The target is a DUF4435 domain-containing protein from Bifidobacterium.

Target sequence: MDSQAIYNQPTLVICEGSAESVIFELLLAEGKLIIPKDSLIEDPQTGRLYTRCRKDRDIEERFLSVTYGSSCVNIVRIIDSPNERFHLSSLYQSKARVFTLTTRPEIEILAIIKEGAYRAWTHVNNMKPSEFCKEKLGLRKIRQYAFLRQYWNDADELCRVIEQYRRNHHFQNHERCLAEILVDYSDSCTEQV

Starting binder sequence: GLSDAELERLEEEASERVMGVYDHFVAQGLAKETRSPAQRAELERAKAEYRAYEEENEARRRR

Here is the predicted structure of the unmutated complex.
């Protein structure tokens, strides 16, 4: 089964925070995801095609106890801190597949790439990407949802930034990132919306 | 053609120019919301030059 066929099954997207939500919203709205919109499970509390609910037991109760007309559900976790455990109980392990997509060391590394400051950031010791954004780039509101919705406003740019992150990042074993769910690029192809 | 070392040096110099623009803005208290159109254009020109070198160096490292 190829990667696109996997996402034809019902897919729950979990966005850990405001930046992940804004990024996912833009990619979804502009048709940049390999996940079909019809496959996305709606969060009934918000009406959004992703959830901010992140605890495994809450996901089981709210989303996996419900039948979606398929024997298997995808769970795509979009996070920037992989320290929190997410382990489905044995009851649900055969019902769902979990894909964890991380952006390290913080999601704000994408803003550093967007601003042309990645090289400079690699020279700085003991500063988190969010601190660098605030102190060196003047992005004082970089963690605020309202700011981020205006900040990330060009989906083509966002896709290029995510791809650049993938190219720059030294992946650990089994580490996965946002680039995996983007529509593929090739030198000879044009993306369709 | 430029050697790998020359291209790395050019990327570093372009990076320093980008950060020089940011340092100037920060020293003047210019958050993103308060930059003028001319200041934004200056920054975008510096970023574009940096990205060109960064992309070429990245392509070389992948090969």
């Amino acid at each position: 089964m190829d990667s696109q066929a996997i996402y034809n099954q019902p897919t729950l997207v979990i966005c850990e925070g405001s930046a992940e939500s804004v990024i996912f919203e833009l990619l979804l709205a502009e048709g940049k995801l390999i996940i079909p919109k019809d496959s996305l499970i709606e969060d009934p509390q918000t009406g959004r095609l992703y959830t901010r609910c992140r605890k495994d037991r809450d996901i089981e109760e709210r989303f996996l106890s419900v039948t979606y007309g398929s024997s298997c559900v995808n769970i795509v976790r979009i996070i920037d801190s992989p320290n929190e455990r997410f382990h489905l109980s044995s009851l649900y392990q055969s019902k769902a597949r979990v894909f964890t997509l991380t952006t390290r060391p913080e999601i704000e590394i994408l803003a550093i790439i967007k601003e042309g400051a990645y090289r400079a950031w690699t020279h700085v010791n003991n500063m988190k990407p969010s601190e660098f954004c605030k102190e060196k780039l003047g992005l004082r509101k970089i963690r605020q949802y309202a700011f981020l919705r205006q900040y990330w406003n060009d989906a083509d740019e966002l896709c290029r930034v995510i791809e650049q992150y993938r190219r720059n990042h030294h992946f650990q074993n089994h580490e996965r990132c946002l680039a995996e769910i983007l529509v593929d690029y090739s030198d000879s192809c044009t993306e369709q919306v | 053609g430029l050697s790998d070392a020359e291209l790395e040096r050019l990327e570093e110099e372009a990076s320093e120019r980008v950060m020089g623009v940011y340092d100037h803005f920060v020293a003047q208290g210019l958050a993103k919301e308060t930059r003028s159109p001319a200041q934004r254009a200056e920054l975008e020109r510096a970023k574009a030059e940096y990205r060109a070198y960064e992309e070429e160096n990245e392509a070389r490292r992948r090969r």

All structures and binding effects described here are computed predictions, not measurements.

## Variant 1: E33D

Applied to this binder, E33D is predicted to be neutral for binding the target. In the binder's loop, E33 only grazes target K141 and F147, and the shorter aspartate grazes K141 alone, so there is apparently little to lose. The starting design remains the parent sequence, on which the next variant is built.

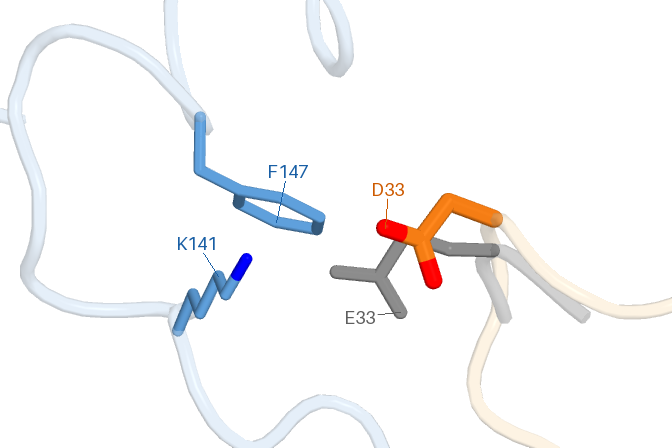
E33D near target K141 and F147, with the old side chain gray, the new one orange and target residues blue. Here and below, any dashes link polar atoms that lie close in one sampled model; a bond that most other predictions lack is treated as absent in the text.

## Variant 2: M19Q/K47R

If M19Q/K47R is made, binding is expected to be far poorer. M19 in binder helix 1 rests against target A120 and L137, while K47 in helix 2 forms a salt bridge with target E115. The variant docks differently, with Q19 brushing target Q45 and R47 pairing with target E42. A polar amide may suit the original hydrophobic patch poorly, but either replacement could be responsible. Neither is kept.

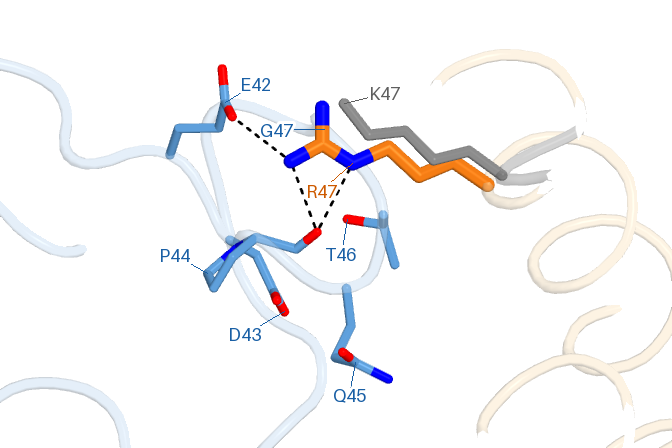
K47R beside target residues E42 to G47, with the old binder laid onto the new pose.

## Variant 3: D23E

The D23E variant is predicted to bind about as well as the parent sequence. Neither acid makes a lasting target contact from this helix 1 position. Binder M19 gains packing against target A117 without evident benefit, and the replacement is not adopted.

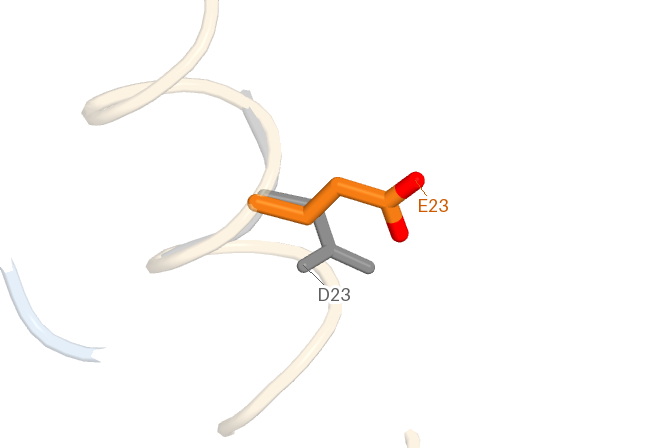
D23E, with no target residue close enough to be drawn.

## Variant 4: E8K/E54H

E8K/E54H is predicted to be strongly detrimental to binding. Reversing the charge at position 8 in helix 1 removes a salt bridge to target R119. Binder E12 also loses target H123, and binder Y50 its hydrogen bond to the R119 backbone. These losses seem to outweigh the gains, including a hydrogen bond from H54 in helix 2 to target Q164, though the replacements' effects cannot be separated. The parent sequence stands.

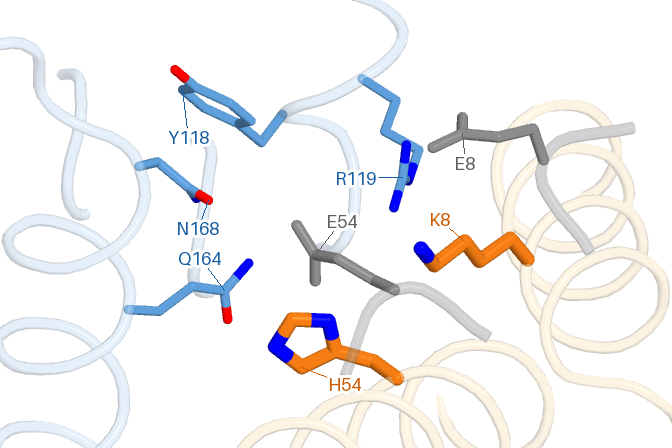
E8K/E54H with target Y118, R119, Q164 and N168.

## Variant 5: S15F/K47R

With S15F/K47R, binding is expected to be much poorer. In the parent sequence, the small S15 of helix 1 lies against target R119, and K47 pairs with target E115. The variant cannot be placed reliably, so no new contacts explain the result. Phenylalanine may crowd R119, but K47R, shared with variant 2, is also suspect. Both are discarded.

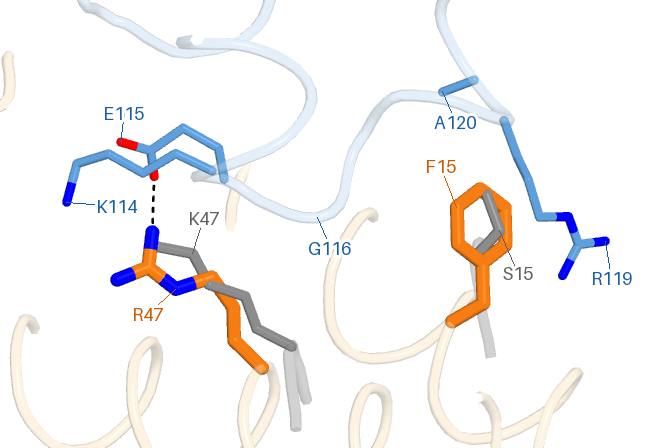
S15F/K47R with target K114, E115, G116, R119 and A120.

## Variant 6: Y22R/R35M

The Y22R/R35M variant is predicted to bind the target less well. Y22 in helix 1 hydrogen-bonds to both the side chain and backbone of target E115. Arginine substitutes a salt bridge to E115 and a hydrogen bond to the backbone of target L137. In the binder loop, methionine cannot reproduce R35's own bond to that backbone. The new charge pair apparently fails to cover the losses, and the parent sequence is retained.

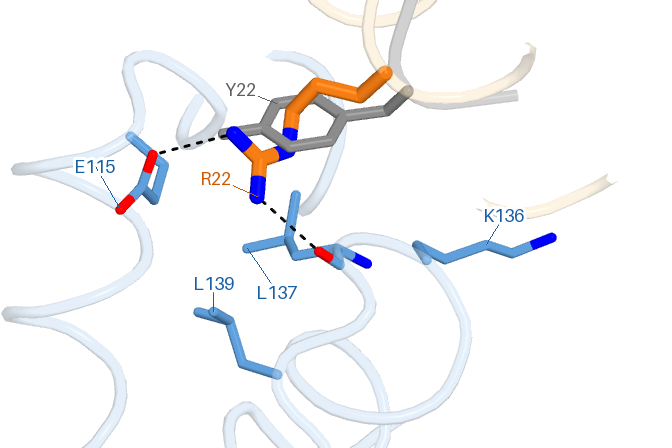
Y22R with target E115, K136, L137 and L139.

## Variant 7: E54F

Applied to this binder, E54F is predicted to be beneficial for binding. Glutamate at this helix 2 position scarcely reaches target Y118, Q164 and N168, whereas phenylalanine packs against Y118 and Q164. Binder E55 and E58 gain hydrogen bonds to target Q164 and N168, respectively, although binder R51 loses its bond to the target K114 backbone. The ring plausibly fills an underused space and settles the helix. E54F enters the parent sequence.

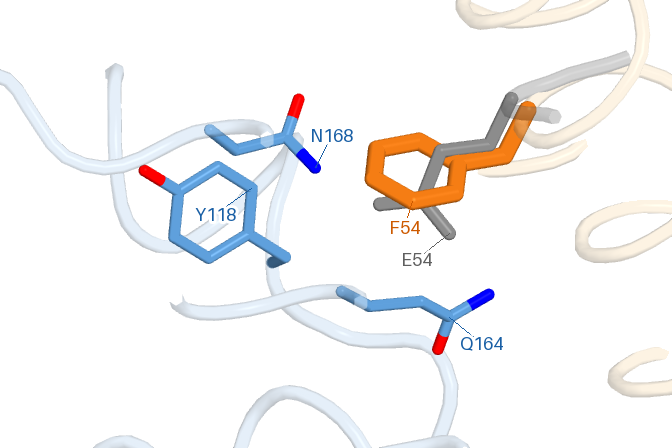
E54F with target Y118, Q164 and N168.

## Variant 8: E8D/V26K

If E8D/V26K is made, binding is expected to be better. Both sites lie in helix 1. D8 preserves the salt bridge to target R119 and adds a backbone hydrogen bond with it. V26 only skims the target, but the longer, cationic lysine forms a salt bridge with target E135 and a hydrogen bond to its backbone. Either replacement could supply the gain, and both are carried forward.

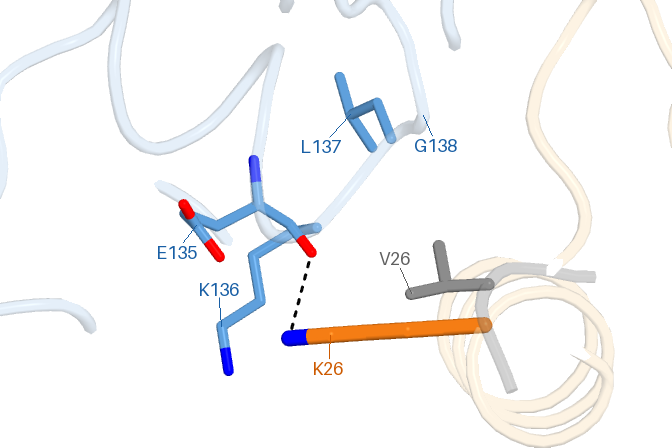
V26K with target E135, K136, L137 and G138.

## Variant 9: R9A/Y22K

The R9A/Y22K variant is predicted to bind far worse. Position 9 in helix 1 has no stable target contact before or after. K22 forms a salt bridge with target E115 but lacks the tyrosine's packing against target L137, and binder K26 and K32 lose hydrogen bonds to the target backbone. The missing ring is the likelier cause, though R9A could act indirectly. Neither is kept.

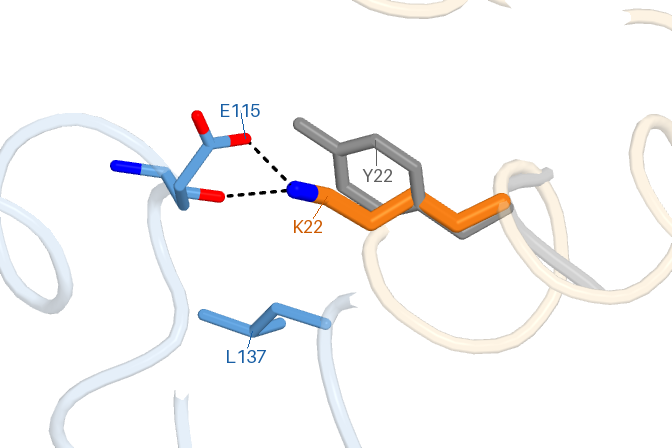
Y22K with target E115 and L137, the old binder laid onto the new pose.

## Variant 10: S15H

S15H is predicted to be detrimental to binding. Histidine adds a hydrogen bond to the backbone of target G116 and contact with target A120. However, target R119 loses its salt bridge with binder D8 and its packing with binder E11 and E12. A bulky residue seems to disturb the acidic cluster around R119, which also fits variant 5. Serine stays.

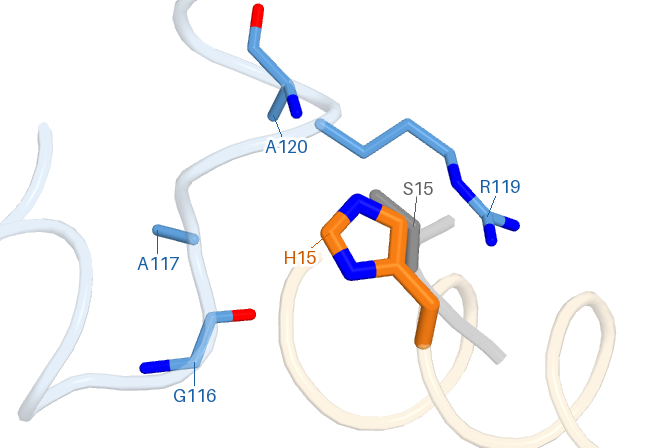
S15H with target G116, A117, R119 and A120.

## Variant 11: Y22K/R35A

If Y22K/R35A is made, binding is expected to be far poorer. Here K22 both pairs with target E115 and touches target L137, but A35 cannot hydrogen-bond to the L137 backbone as arginine does. Binder A31 and K32 also lose contacts along target G138 to R140. Together the replacements appear to loosen the binder loop, and the parent sequence is unchanged.

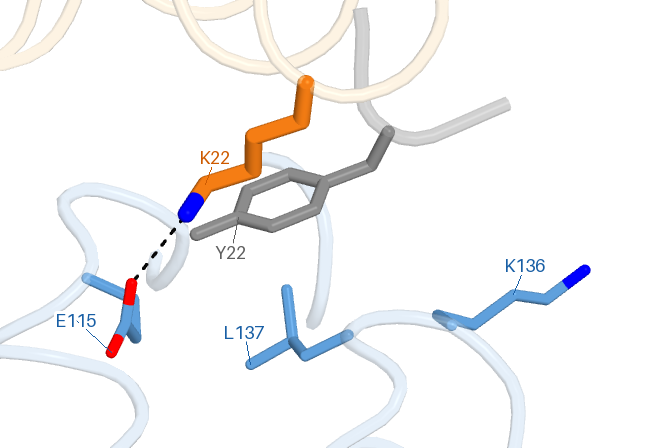
Y22K with target E115, K136 and L137.

## Variant 12: R51F/F54V

The R51F/F54V variant is computed to bind about equally well. In helix 2, F51 packs against target K114 and G116 and removes a positive charge near target R160. Valine, however, gives up F54's contacts with target Y118, Q164 and N168, and binder E58 and R61 lose their hydrogen bonds to N168. Gain and loss may cancel. The parent sequence keeps R51 and F54.

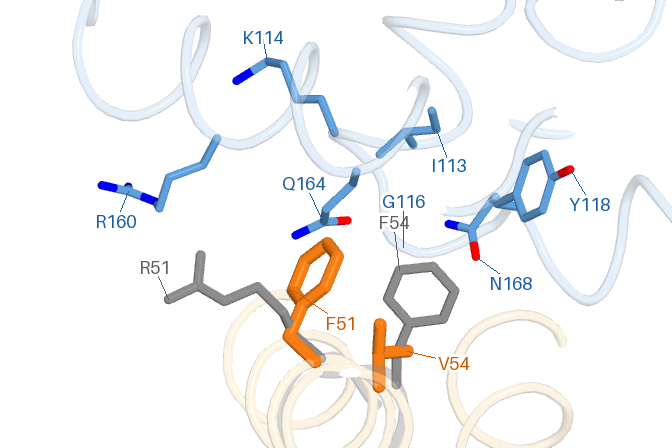
R51F/F54V with target residues including K114, G116, Y118, R160, Q164 and N168.

## Variant 13: H24R/K32I

Applied to this binder, H24R/K32I is predicted to benefit binding. Position 24 in helix 1 makes no persistent target contact with either side chain. In the loop, I32 keeps the backbone-to-backbone hydrogen bond with target G138 and extends the packing from target L139 and F147 to Y151. A branched hydrocarbon plausibly suits this hydrophobic patch better than lysine, although K32I is not tested alone. Both replacements join the parent sequence.

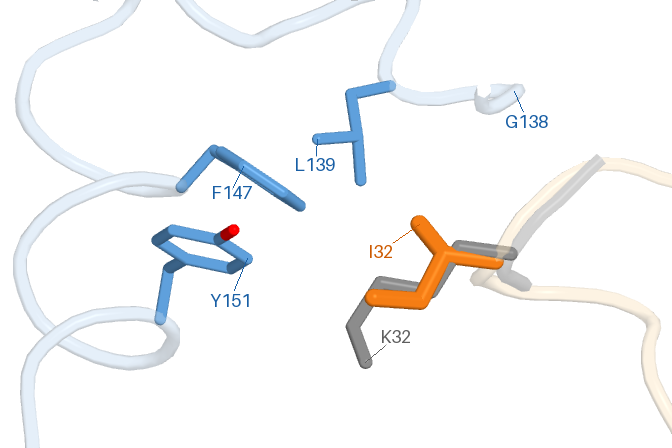
K32I with target G138, L139, F147 and Y151.

## Variant 14: E12R/R35M

With E12R/R35M, binding is expected to be poorer. E12 in helix 1 forms a salt bridge with target R119 and a hydrogen bond with target H123; arginine forfeits both and brings a like charge beside R119. M35 loses the bond to the target L137 backbone, and binder Y22 and I32 also lose bonds to the target backbone. Either site could explain the decline, and the variant is set aside.

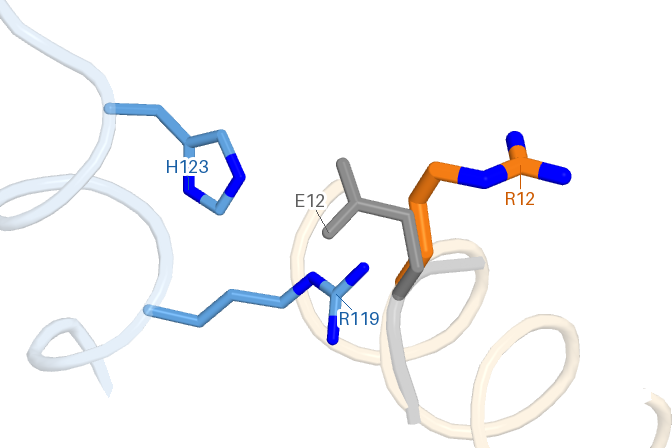
E12R, from E12R/R35M, with target R119 and H123.

## Variant 15: E12R

The E12R variant is predicted to bind about as well as the parent sequence. R12 again gives up the bonds to target R119 and H123 while still lying against R119, and the contacts do not explain this tolerance. By inference, the decline in variant 14 stems from R35M, alone or in combination with E12R. The parent sequence keeps E12.

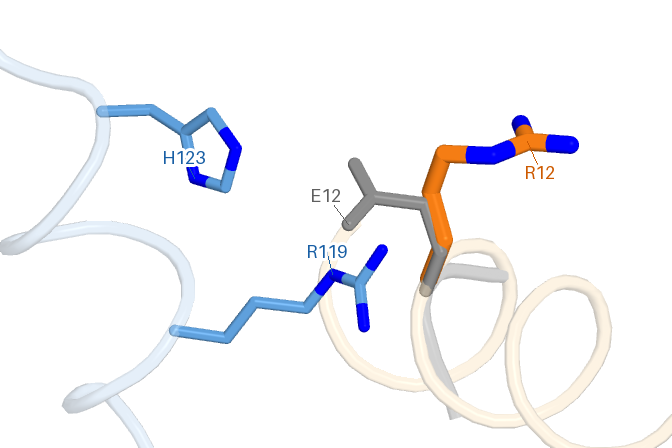
E12R alone, with target R119 and H123.

## Variant 16: Y22M/E58A

Y22M/E58A is predicted to be detrimental to binding. Methionine touches target E115 and L137 but lacks tyrosine's hydrogen bonds to E115. In helix 2, A58 still meets target R167 but loses the bond to target N168. Binder I32 and R35 also lose their bonds to the target backbone. Packing alone seems insufficient at one or both replaced sites, and neither replacement is kept.

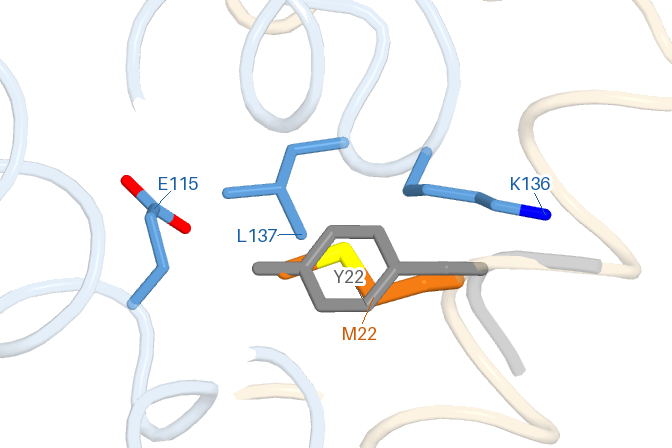
Y22M with target E115, K136 and L137.

## Variant 17: R61Q/R62N

If R61Q/R62N is made, binding is expected to be comparable. At the end of helix 2, Q61 loses a hydrogen bond to target N168. N62 gives up most of the contact with target R167 but removes a like charge near target R166 and R167. The effects may offset each other, or this end may matter little. The parent sequence stands.

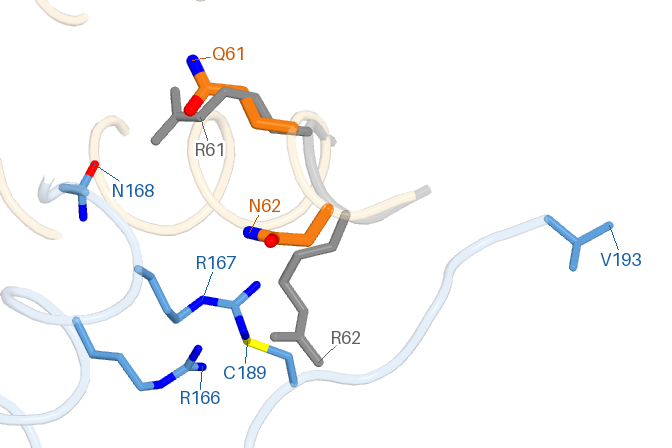
R61Q/R62N with target R166, R167, N168, C189 and V193.

## The resulting binder

The best design carries E8D/H24R/V26K/K32I/E54F and is predicted to bind far better than the starting design, with a confidently modelled interface.

Final sequence: GLSDAELDRLEEEASERVMGVYDRFKAQGLAIETRSPAQRAELERAKAEYRAYFEENEARRRR

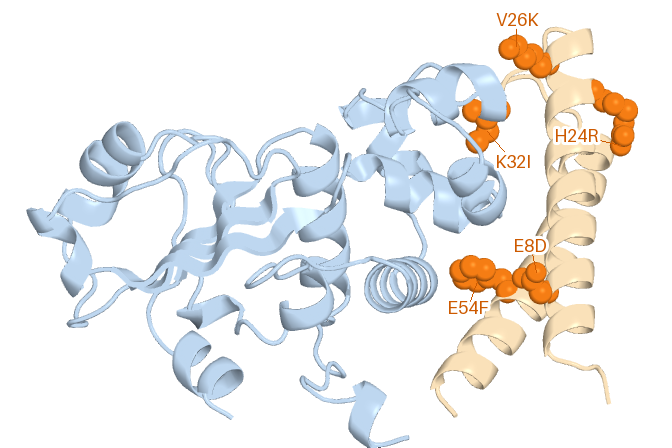
The final complex, with the target pale blue, the binder pale orange and side chains that differ from the start as orange spheres.

The predictions favor an aromatic ring at binder position 54 against target Y118 and Q164, the only gain traced to a single replacement. Paired replacements also support isoleucine at 32 against target L139, F147 and Y151, and lysine at 26 beside target E135. Around target R119, the favored binder has an acid at 8 and a small residue at 15, with E11 and Y50 supplying further, untested contacts. It also keeps Y22, which combines hydrogen bonds to target E115 with packing against target L137, and R35, which holds the L137 backbone.

The predictions argue against bulk at binder position 15 and, on the evidence of pairs, against replacing Y22 or R35 or introducing E8K, M19Q or K47R. Binder positions 12, 23, 33, 61 and 62 tolerate the replacements tried. A new salt bridge or hydrogen bond is not expected to help when it costs the surrounding packing and bonds to the target backbone.